# Fitting a helical minibinder to ribosomal protein uS8

A surface that mixes acidic, basic and nonpolar groups with exposed backbone poses a difficult chemical problem. A binder must cover the nonpolar patches while replacing the hydrogen bonds that polar groups lose when water is displaced. The site considered here is such a surface, on the bacterial small ribosomal subunit protein uS8.

Target sequence: MMMSDPIADMLTRIRNALMAGKATVAIPKSKIKVEIARILKEEGYIEGYSIGDETPYQMIHITLKYYGSRRERRPVITNIERISKPGRRVYRARSDMPRVMSGIGIAIVTTPKGVMTSQQARRERVGGEVLCYVW

Starting minibinder, 94 residues: SDEERYEYYKRRFEELVEEMLRLLDVYGGIPEAEDDDDAYSYVRRSKRAYRDLLAVADEGDADELERKVREFEELLRRYRRALRRARRAAERRQ

Modelled complex:
Amino acid sequence: MMMSDPIADMLTRIRNALMAGKATVAIPKSKIKVEIARILKEEGYIEGYSIGDETPYQMIHITLKYYGSRRERRPVITNIERISKPGRRVYRARSDMPRVMSGIGIAIVTTPKGVMTSQQARRERVGGEVLCYVW
Amino acid sequence: SDEERYEYYKRRFEELVEEMLRLLDVYGGIPEAEDDDDAYSYVRRSKRAYRDLLAVADEGDADELERKVREFEELLRRYRRALRRARRAAERRQ
Repeated sequence: MMMSDPIADMLTRIRNALMAGKATVAIPKSKIKVEIARILKEEGYIEGYSIGDETPYQMIHITLKYYGSRRERRPVITNIERISKPGRRVYRARSDMPRVMSGIGIAIVTTPKGVMTSQQARRERVGGEVLCYVW
Repeated sequence: SDEERYEYYKRRFEELVEEMLRLLDVYGGIPEAEDDDDAYSYVRRSKRAYRDLLAVADEGDADELERKVREFEELLRRYRRALRRARRAAERRQ
């Protein structure tokens, strides 16, 4: 099935799984989705991820992260929001990179130097397309 | 006891979170901090440690909690030191 915004699909699958309290979520693999999962892991938002060997296409299996008591389990990811979309792309110069939730969160951007956080993009002195916010 | 130690480090964790939030506000006010290797490294590591500690603080044992809280505390000390350096550098550029 052709999909108009595969990144939005990924974020929606993650959001739905978190709301349902699921331990894992499966997402159709692509290079940019693997890069998003990598950053989520490195920043401590997920426990980890692995690439399955499913057919006809591989899946990214994300192990989700929670905290709180069994009665009030809360996801470590409070929210994950799609920013740049087909038909309305959002680009930011290096000096305009956003702070998310006063710095506690992150923005994930794609740049000529790769997929990274907005904080890293500022340090690398590159601008890019803002894919999503996470907090 | 292990219970007393667990409660102590759980409270300590909450105090350190307040400190981290204050340091994040300071960081946002110092553009030069992003060019400081230590400030950049420690803010990222502190945020990651905070997120890892959320789960441990609610379901971990006292040994694991103590270890991670001590690591978080040390990261915040280094973060604060790096921010002080970055602030002094910013003041000299006036």

The binder meets the site with its first two helices and the loop between them. Each mutant is made from and compared with the reference, the best design so far, which is initially the starting sequence. All structures and binding effects described here are computed predictions, not experimental measurements.

## Tyr40Arg and Val43Pro

In binder helix 2, Tyr40 lies against target Gln119, Gln120 and Arg123, while Val43 grazes Gln119. With arginine and proline in their places, predicted binding is much weaker, and no reliable bound arrangement emerges. Proline may disrupt the helix, and arginine may repel target Arg123, but the two effects cannot be separated.

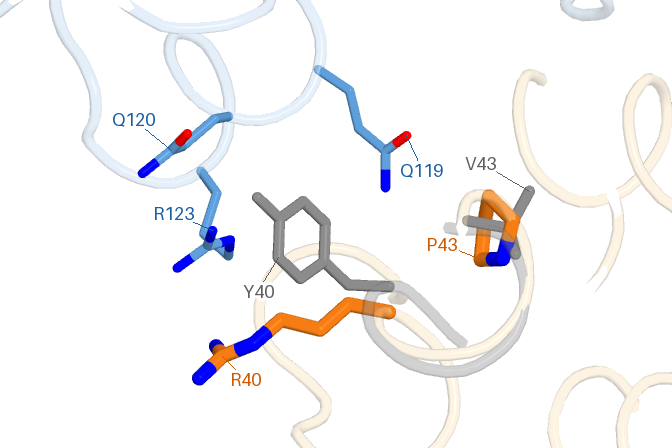
Tyr40Arg and Val43Pro beside target Gln119, Gln120 and Arg123, with old side chains gray, new ones orange and target residues blue. Only one of the repeated predictions is pictured each time, with dashes for its possible hydrogen bonds; the discussion ignores those that don't recur across predictions.

## Leu54Asp

Farther along helix 2, Leu54 rests on target Tyr67. Replacing it with aspartate is predicted to be deleterious. The binder's placement becomes uncertain, probably because a short, charged side chain is a poor substitute for hydrocarbon against an aromatic ring.

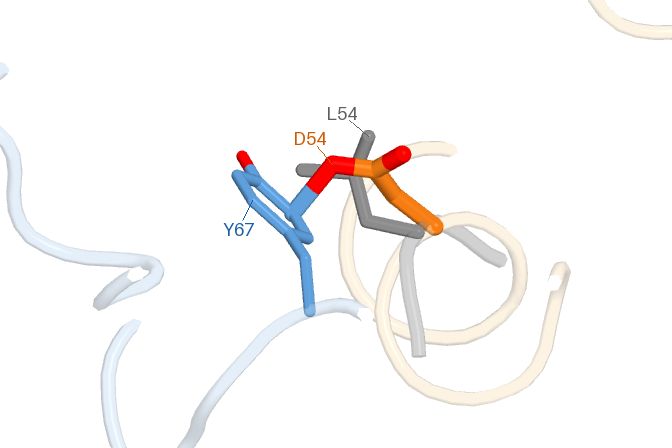
Leu54Asp beside target Tyr67.

## Tyr40Glu and Asp58Asn

This mutant changes Tyr40, which covers target Gln119, Gln120 and Arg123, and Asp58 of helix 2, which hydrogen-bonds to the backbone of target Gly68. Predicted affinity falls sharply. No dependable pose remains. Glutamate may be unfavorable near the binder's acidic loop, although neither substitution is tested alone.

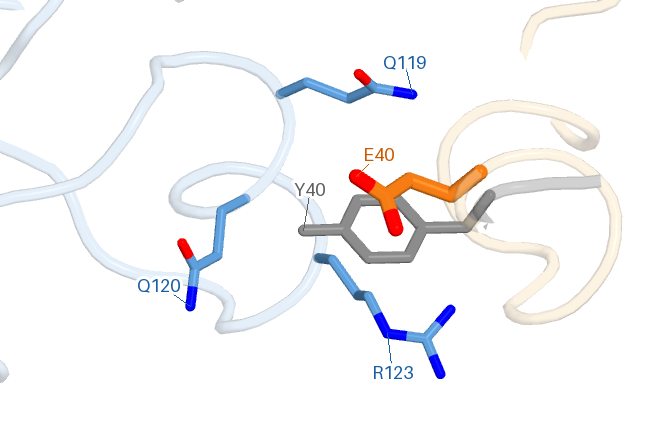
Tyr40Glu, laid onto the earlier design's pose, with target Gln119, Gln120 and Arg123.

## Leu24Ile and Asp25Glu

In binder helix 1, Leu24 contacts target Gly103 and Ile104, and Asp25 just reaches Ser102. The paired substitutions are predicted to be neutral and are not kept. Ile24 touches only Gly103, Glu25 has no stable partner, and binder Lys47 loses its hydrogen bond to target Gly105. This region apparently tolerates small rearrangements.

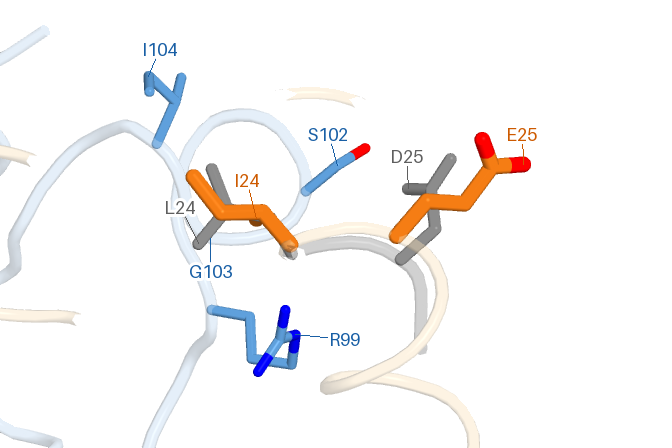
Leu24Ile and Asp25Glu with target Arg99, Ser102, Gly103 and Ile104.

## Glu34Trp and Lys47His

Glu34, in the binder loop, forms a salt bridge with target Arg122. Lys47, in helix 2, touches target Ile104 and hydrogen-bonds to the backbone of Gly103 and Gly105. With both replaced, computed binding goes down.

The binder adopts a different pose, with Trp34 against target Met97, Pro98, Arg99, Gln119 and Arg122, and His47 retaining only the Ile104 contact. The added packing seemingly fails to repay the lost polar interactions, though either substitution could be responsible.

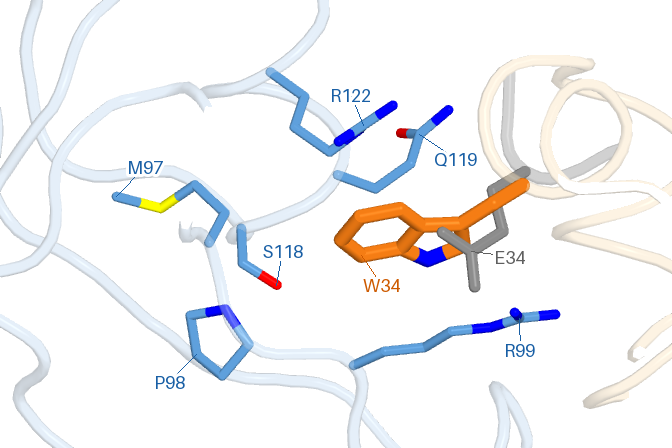
Glu34Trp, with the old binder laid onto the new pose, near target Met97, Pro98, Arg99, Gln119 and Arg122.

## Asp36Pro

Binder loop residue Asp36 makes only a glancing contact with target Arg123. When it becomes proline, predicted binding is weaker, and the complex has no well-defined arrangement. So marginal a contact hardly explains the loss; proline may instead distort the loop that positions the neighboring acidic residues.

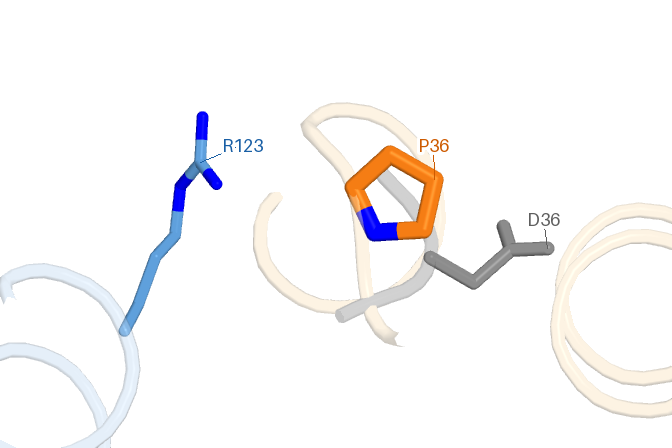
Asp36Pro beside target Arg123.

## Ala55Val

Ala55, in binder helix 2, scarcely reaches target Tyr66 and Tyr67. With valine here, predicted affinity rises greatly, and the mutant becomes the reference. Val55 packs against target Lys65. Its extra methyl groups probably fill space beside the lysine, whose long hydrocarbon stem offers nonpolar surface despite the charge at its tip.

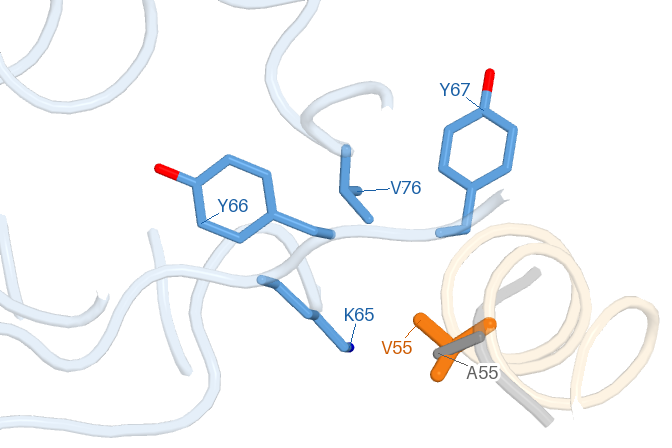
Ala55Val with target Lys65, Tyr66, Tyr67 and Val76.

## Asp58Leu

Binder Asp58 touches target Gly68 and hydrogen-bonds to its backbone. Leucine in this position is predicted to be deleterious. It contacts both Tyr67 and Gly68 of the target but loses the hydrogen bond, so it may cover a polar backbone group without offering it a partner.

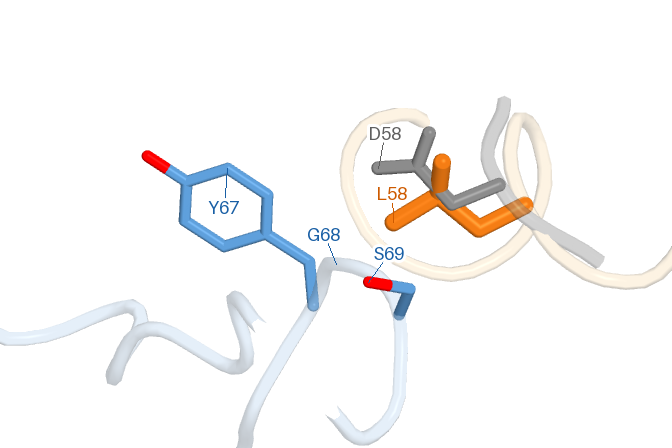
Asp58Leu with target Tyr67, Gly68 and Ser69.

## Asp58Gly

Glycine removes the Asp58 side chain that bonds to target Gly68. Computed binding is about the same, and the reference stands. Gly58 makes no persistent contact, so the aspartate appears dispensable. Unlike leucine, glycine may leave the target backbone accessible to water.

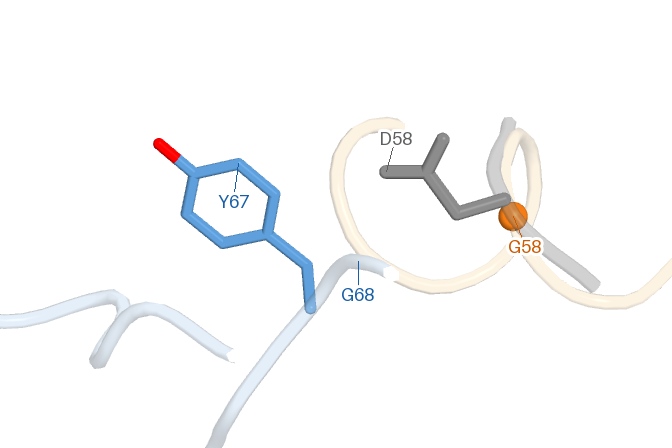
Asp58Gly with target Tyr67 and Gly68.

## Tyr50Thr and Arg51Ile

In binder helix 2, Tyr50 leans on target Ile104. Its neighbor Arg51 forms a salt bridge with target Glu43, hydrogen-bonds to Tyr45 and the backbone of Glu43 and Ile104, and lies against Gly44, Tyr45 and Val76. Computed binding goes down steeply for the double mutant, which cannot be placed reliably. Loss of the arginine network is a plausible cause, though the smaller residue at position 50 may contribute.

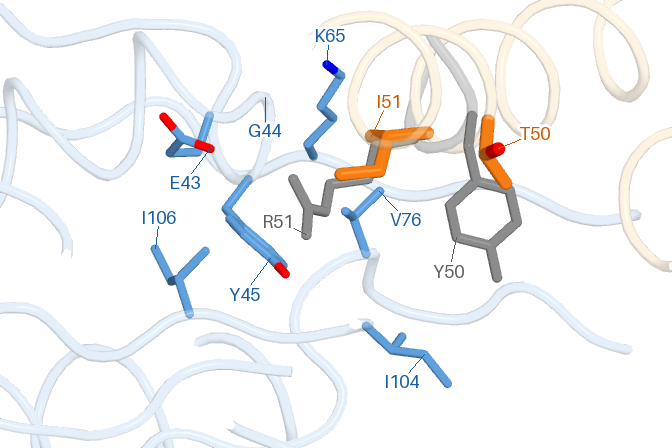
Tyr50Thr and Arg51Ile with target residues including Glu43, Tyr45, Val76 and Ile104.

## Val43Tyr

Binder Val43 lies at the limit of contact with target Gln119. Tyrosine leaves predicted affinity essentially unchanged and is not retained. It hydrogen-bonds to the backbone of target Gly103, and both it and binder Tyr27 pack against Gln119. However, binder Met20 loses its contact with target Ile104, which may offset these gains.

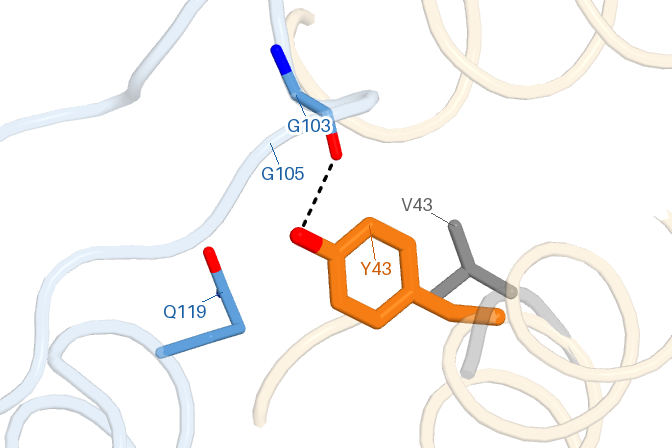
Val43Tyr with target Gly103, Gly105 and Gln119.

## Arg48Glu

Arg48, in binder helix 2, lies against target Glu42 and Glu43 and hydrogen-bonds to the Glu42 backbone. On reversing its charge, predicted affinity falls. Glu48 touches only Glu43, and binder Asp52 and Val55 both lose their contacts with target Lys65. Repulsion between carboxylates probably loosens this stretch of the interface.

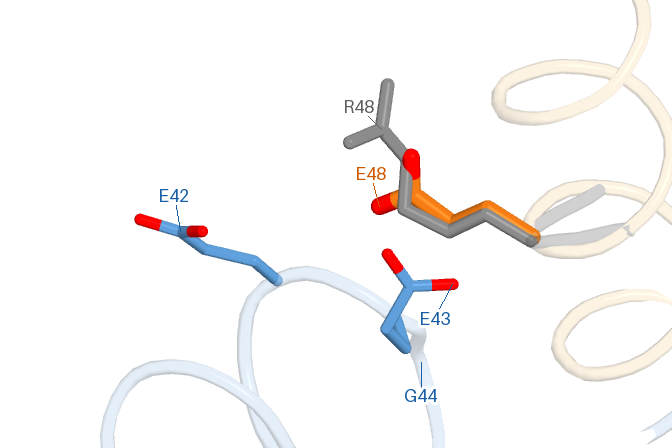
Arg48Glu with target Glu42, Glu43 and Gly44.

## Tyr40Ser

Serine removes the Tyr40 ring from target Gln119, Gln120 and Arg123. The substitution is predicted to be neutral, and the reference keeps tyrosine. Ser40 touches Arg123 and makes a backbone hydrogen bond to Gln119. Elsewhere, binder Arg44 gains packing on target Glu43, while binder Tyr27 loses its bond to Gln119. Loss of the ring alone is thus unlikely to explain the earlier double mutants at this position.

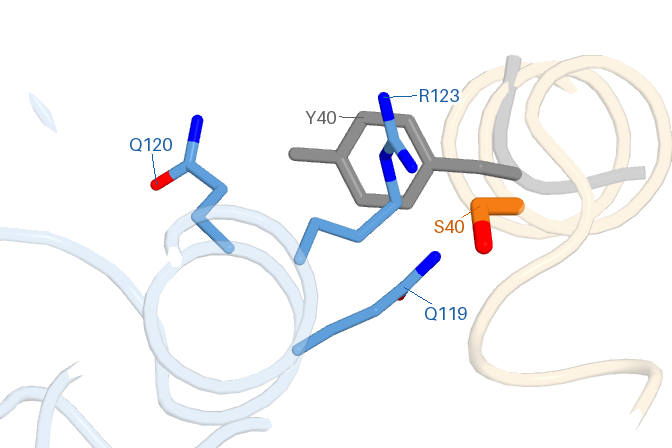
Tyr40Ser with target Gln119, Gln120 and Arg123.

## Arg48Lys and Asp58Ser

Both binder residues replaced here hydrogen-bond to target backbone, Arg48 at Glu42 and Asp58 at Gly68. Predicted binding is stronger, and both substitutions join Val55 in the reference.

Lys48 gives up its hydrogen bond but lies along target Glu42, Glu43 and Gly44, preserving positive charge there. Ser58 keeps the bond to Gly68 with a small, neutral side chain that may be easier to strip of water than aspartate. This mutant alone cannot apportion the gain.

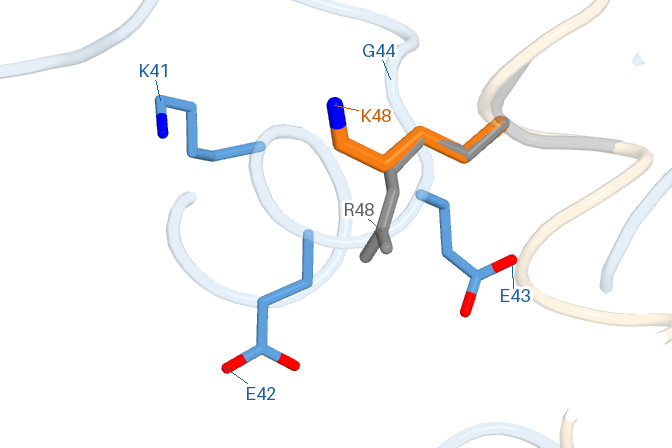
Arg48Lys with target Lys41, Glu42, Glu43 and Gly44.

## Glu34Asp

In the reference, loop residue Glu34 pairs with target Arg122 and makes a backbone hydrogen bond to Arg123. Shortening it to aspartate is predicted to be beneficial, and this mutant becomes the reference. Asp34 preserves both interactions, adds a hydrogen bond to target Gln119 and packs against Arg123. The shorter side chain probably lets the loop fit more closely while presenting the same charge.

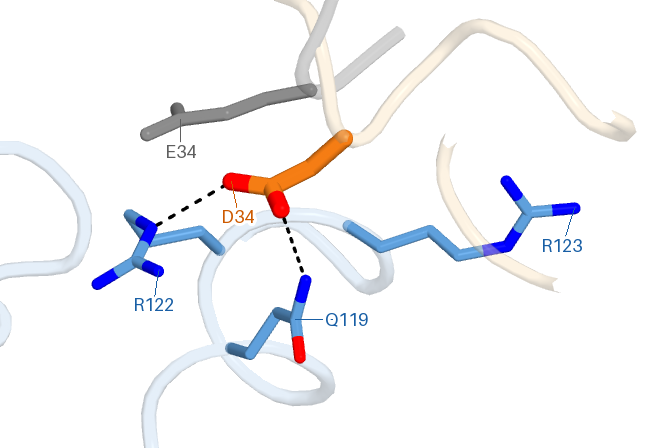
Glu34Asp with target Gln119, Arg122 and Arg123.

## Arg51Ile

Binder Arg51, with its polar links to target Glu43, Tyr45 and Ile104, is now replaced on its own. Predicted binding is far weaker. Ile51 still contacts target Gly44, Tyr45 and Val76, but the salt bridge and hydrogen bonds disappear, and binder Lys48 loses touch with target Glu42 and Gly44. Nonpolar packing apparently cannot replace the guanidinium group.

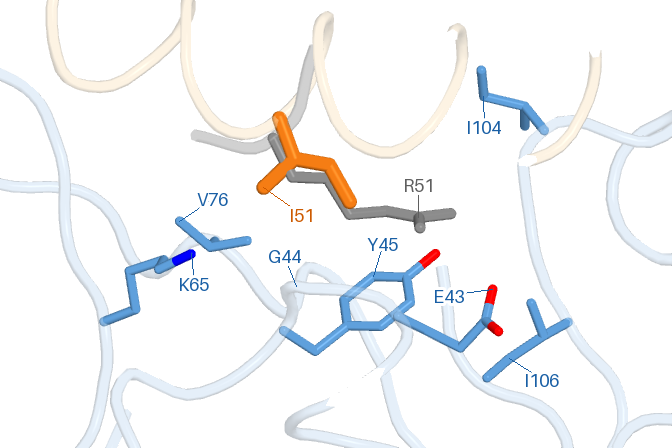
Arg51Ile with target residues including Glu43, Gly44, Tyr45, Val76 and Ile104.

## Leu24Ile and Val55Met

Binder Leu24 now touches target Ile104 and makes a backbone hydrogen bond to Arg99, while Val55 rests on target Lys65. With the two substitutions, computed binding goes down. Ile24 contacts Gly103 instead, and Met55 still reaches Lys65. Because Leu24Ile is tolerated alongside Asp25Glu, the long, flexible methionine is a reasonable suspect, but the backgrounds differ and neither change is isolated.

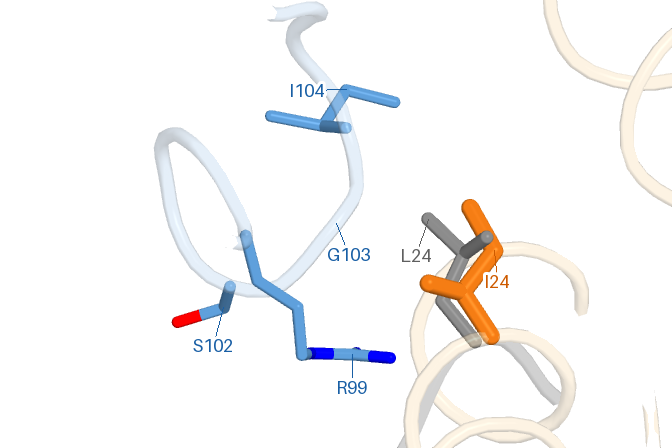
Leu24Ile with target Arg99, Ser102, Gly103 and Ile104.

## Lys48Arg

Binder Lys48, which lies along target Glu42, Glu43 and Gly44, reverts to arginine. Predicted affinity holds about level, so lysine stays. Arg48 regains the hydrogen bond to the Glu42 backbone and touches Glu43. Either cation seems to serve, which suggests that Ser58 supplies most of the gain in the earlier pair.

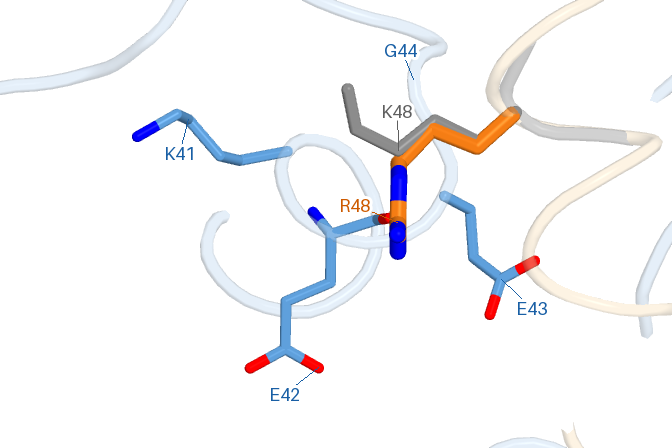
Lys48Arg with target Lys41, Glu42, Glu43 and Gly44.

## Asp34Pro

Asp34 links the binder loop to target Gln119, Arg122 and Arg123. With proline in its place, predicted binding is weaker. Pro34 merely brushes target Arg125, and binder Tyr27 loses its hydrogen bond to Gln119. The missing carboxylate and a constrained backbone probably both contribute.

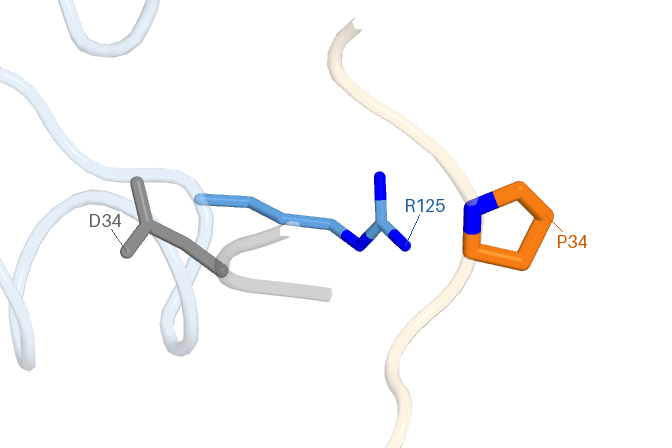
Asp34Pro, with the old binder laid onto the new pose, near target Arg125.

## Glu34Asp, Arg48Lys, Ala55Val and Asp58Ser together

The best design of the series carries these four substitutions. Its predicted binding is much stronger than that of the starting sequence, and its interface is modelled with confidence.

Final sequence: SDEERYEYYKRRFEELVEEMLRLLDVYGGIPEADDDDDAYSYVRRSKKAYRDLLVVASEGDADELERKVREFEELLRRYRRALRRARRAAERRQ

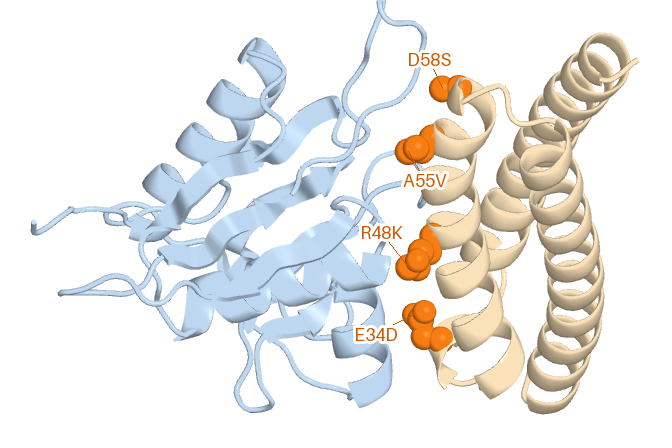
The whole final complex, with the target pale blue, the binder pale orange and side chains that differ from the start as orange spheres.

## What uS8 asks of a binder

The predictions favor positive charge where helix 2 faces target Glu42 and Glu43. Binder Arg51 has the clearest role, joining a salt bridge to hydrogen bonds with the target backbone, while position 48 accepts lysine or arginine. Farther along, they favor nonpolar side chains, Leu54 against target Tyr67 and the compact Val55 against target Lys65, followed by a small residue at position 58, preferably serine.

In the binder loop, the predictions favor negative charge, with Asp34 facing target Arg122. Binder Asp35 and Asp37 pair with target Arg125 and Arg123, and binder Leu24, Lys47 and Tyr50 gather around target Ile104, although none of these five is tested alone. Positions 40 and 43 allow some freedom, tolerating serine and tyrosine respectively.

The changes to avoid, according to the predictions, are acidic residues at binder positions 48 and 54, nonpolar replacements such as isoleucine at 51 or leucine at 58, and proline at loop positions 34 and 36. Added bulk helps predicted binding when it appears to fill an unused space, but shows no benefit here when it displaces a salt bridge or a hydrogen bond.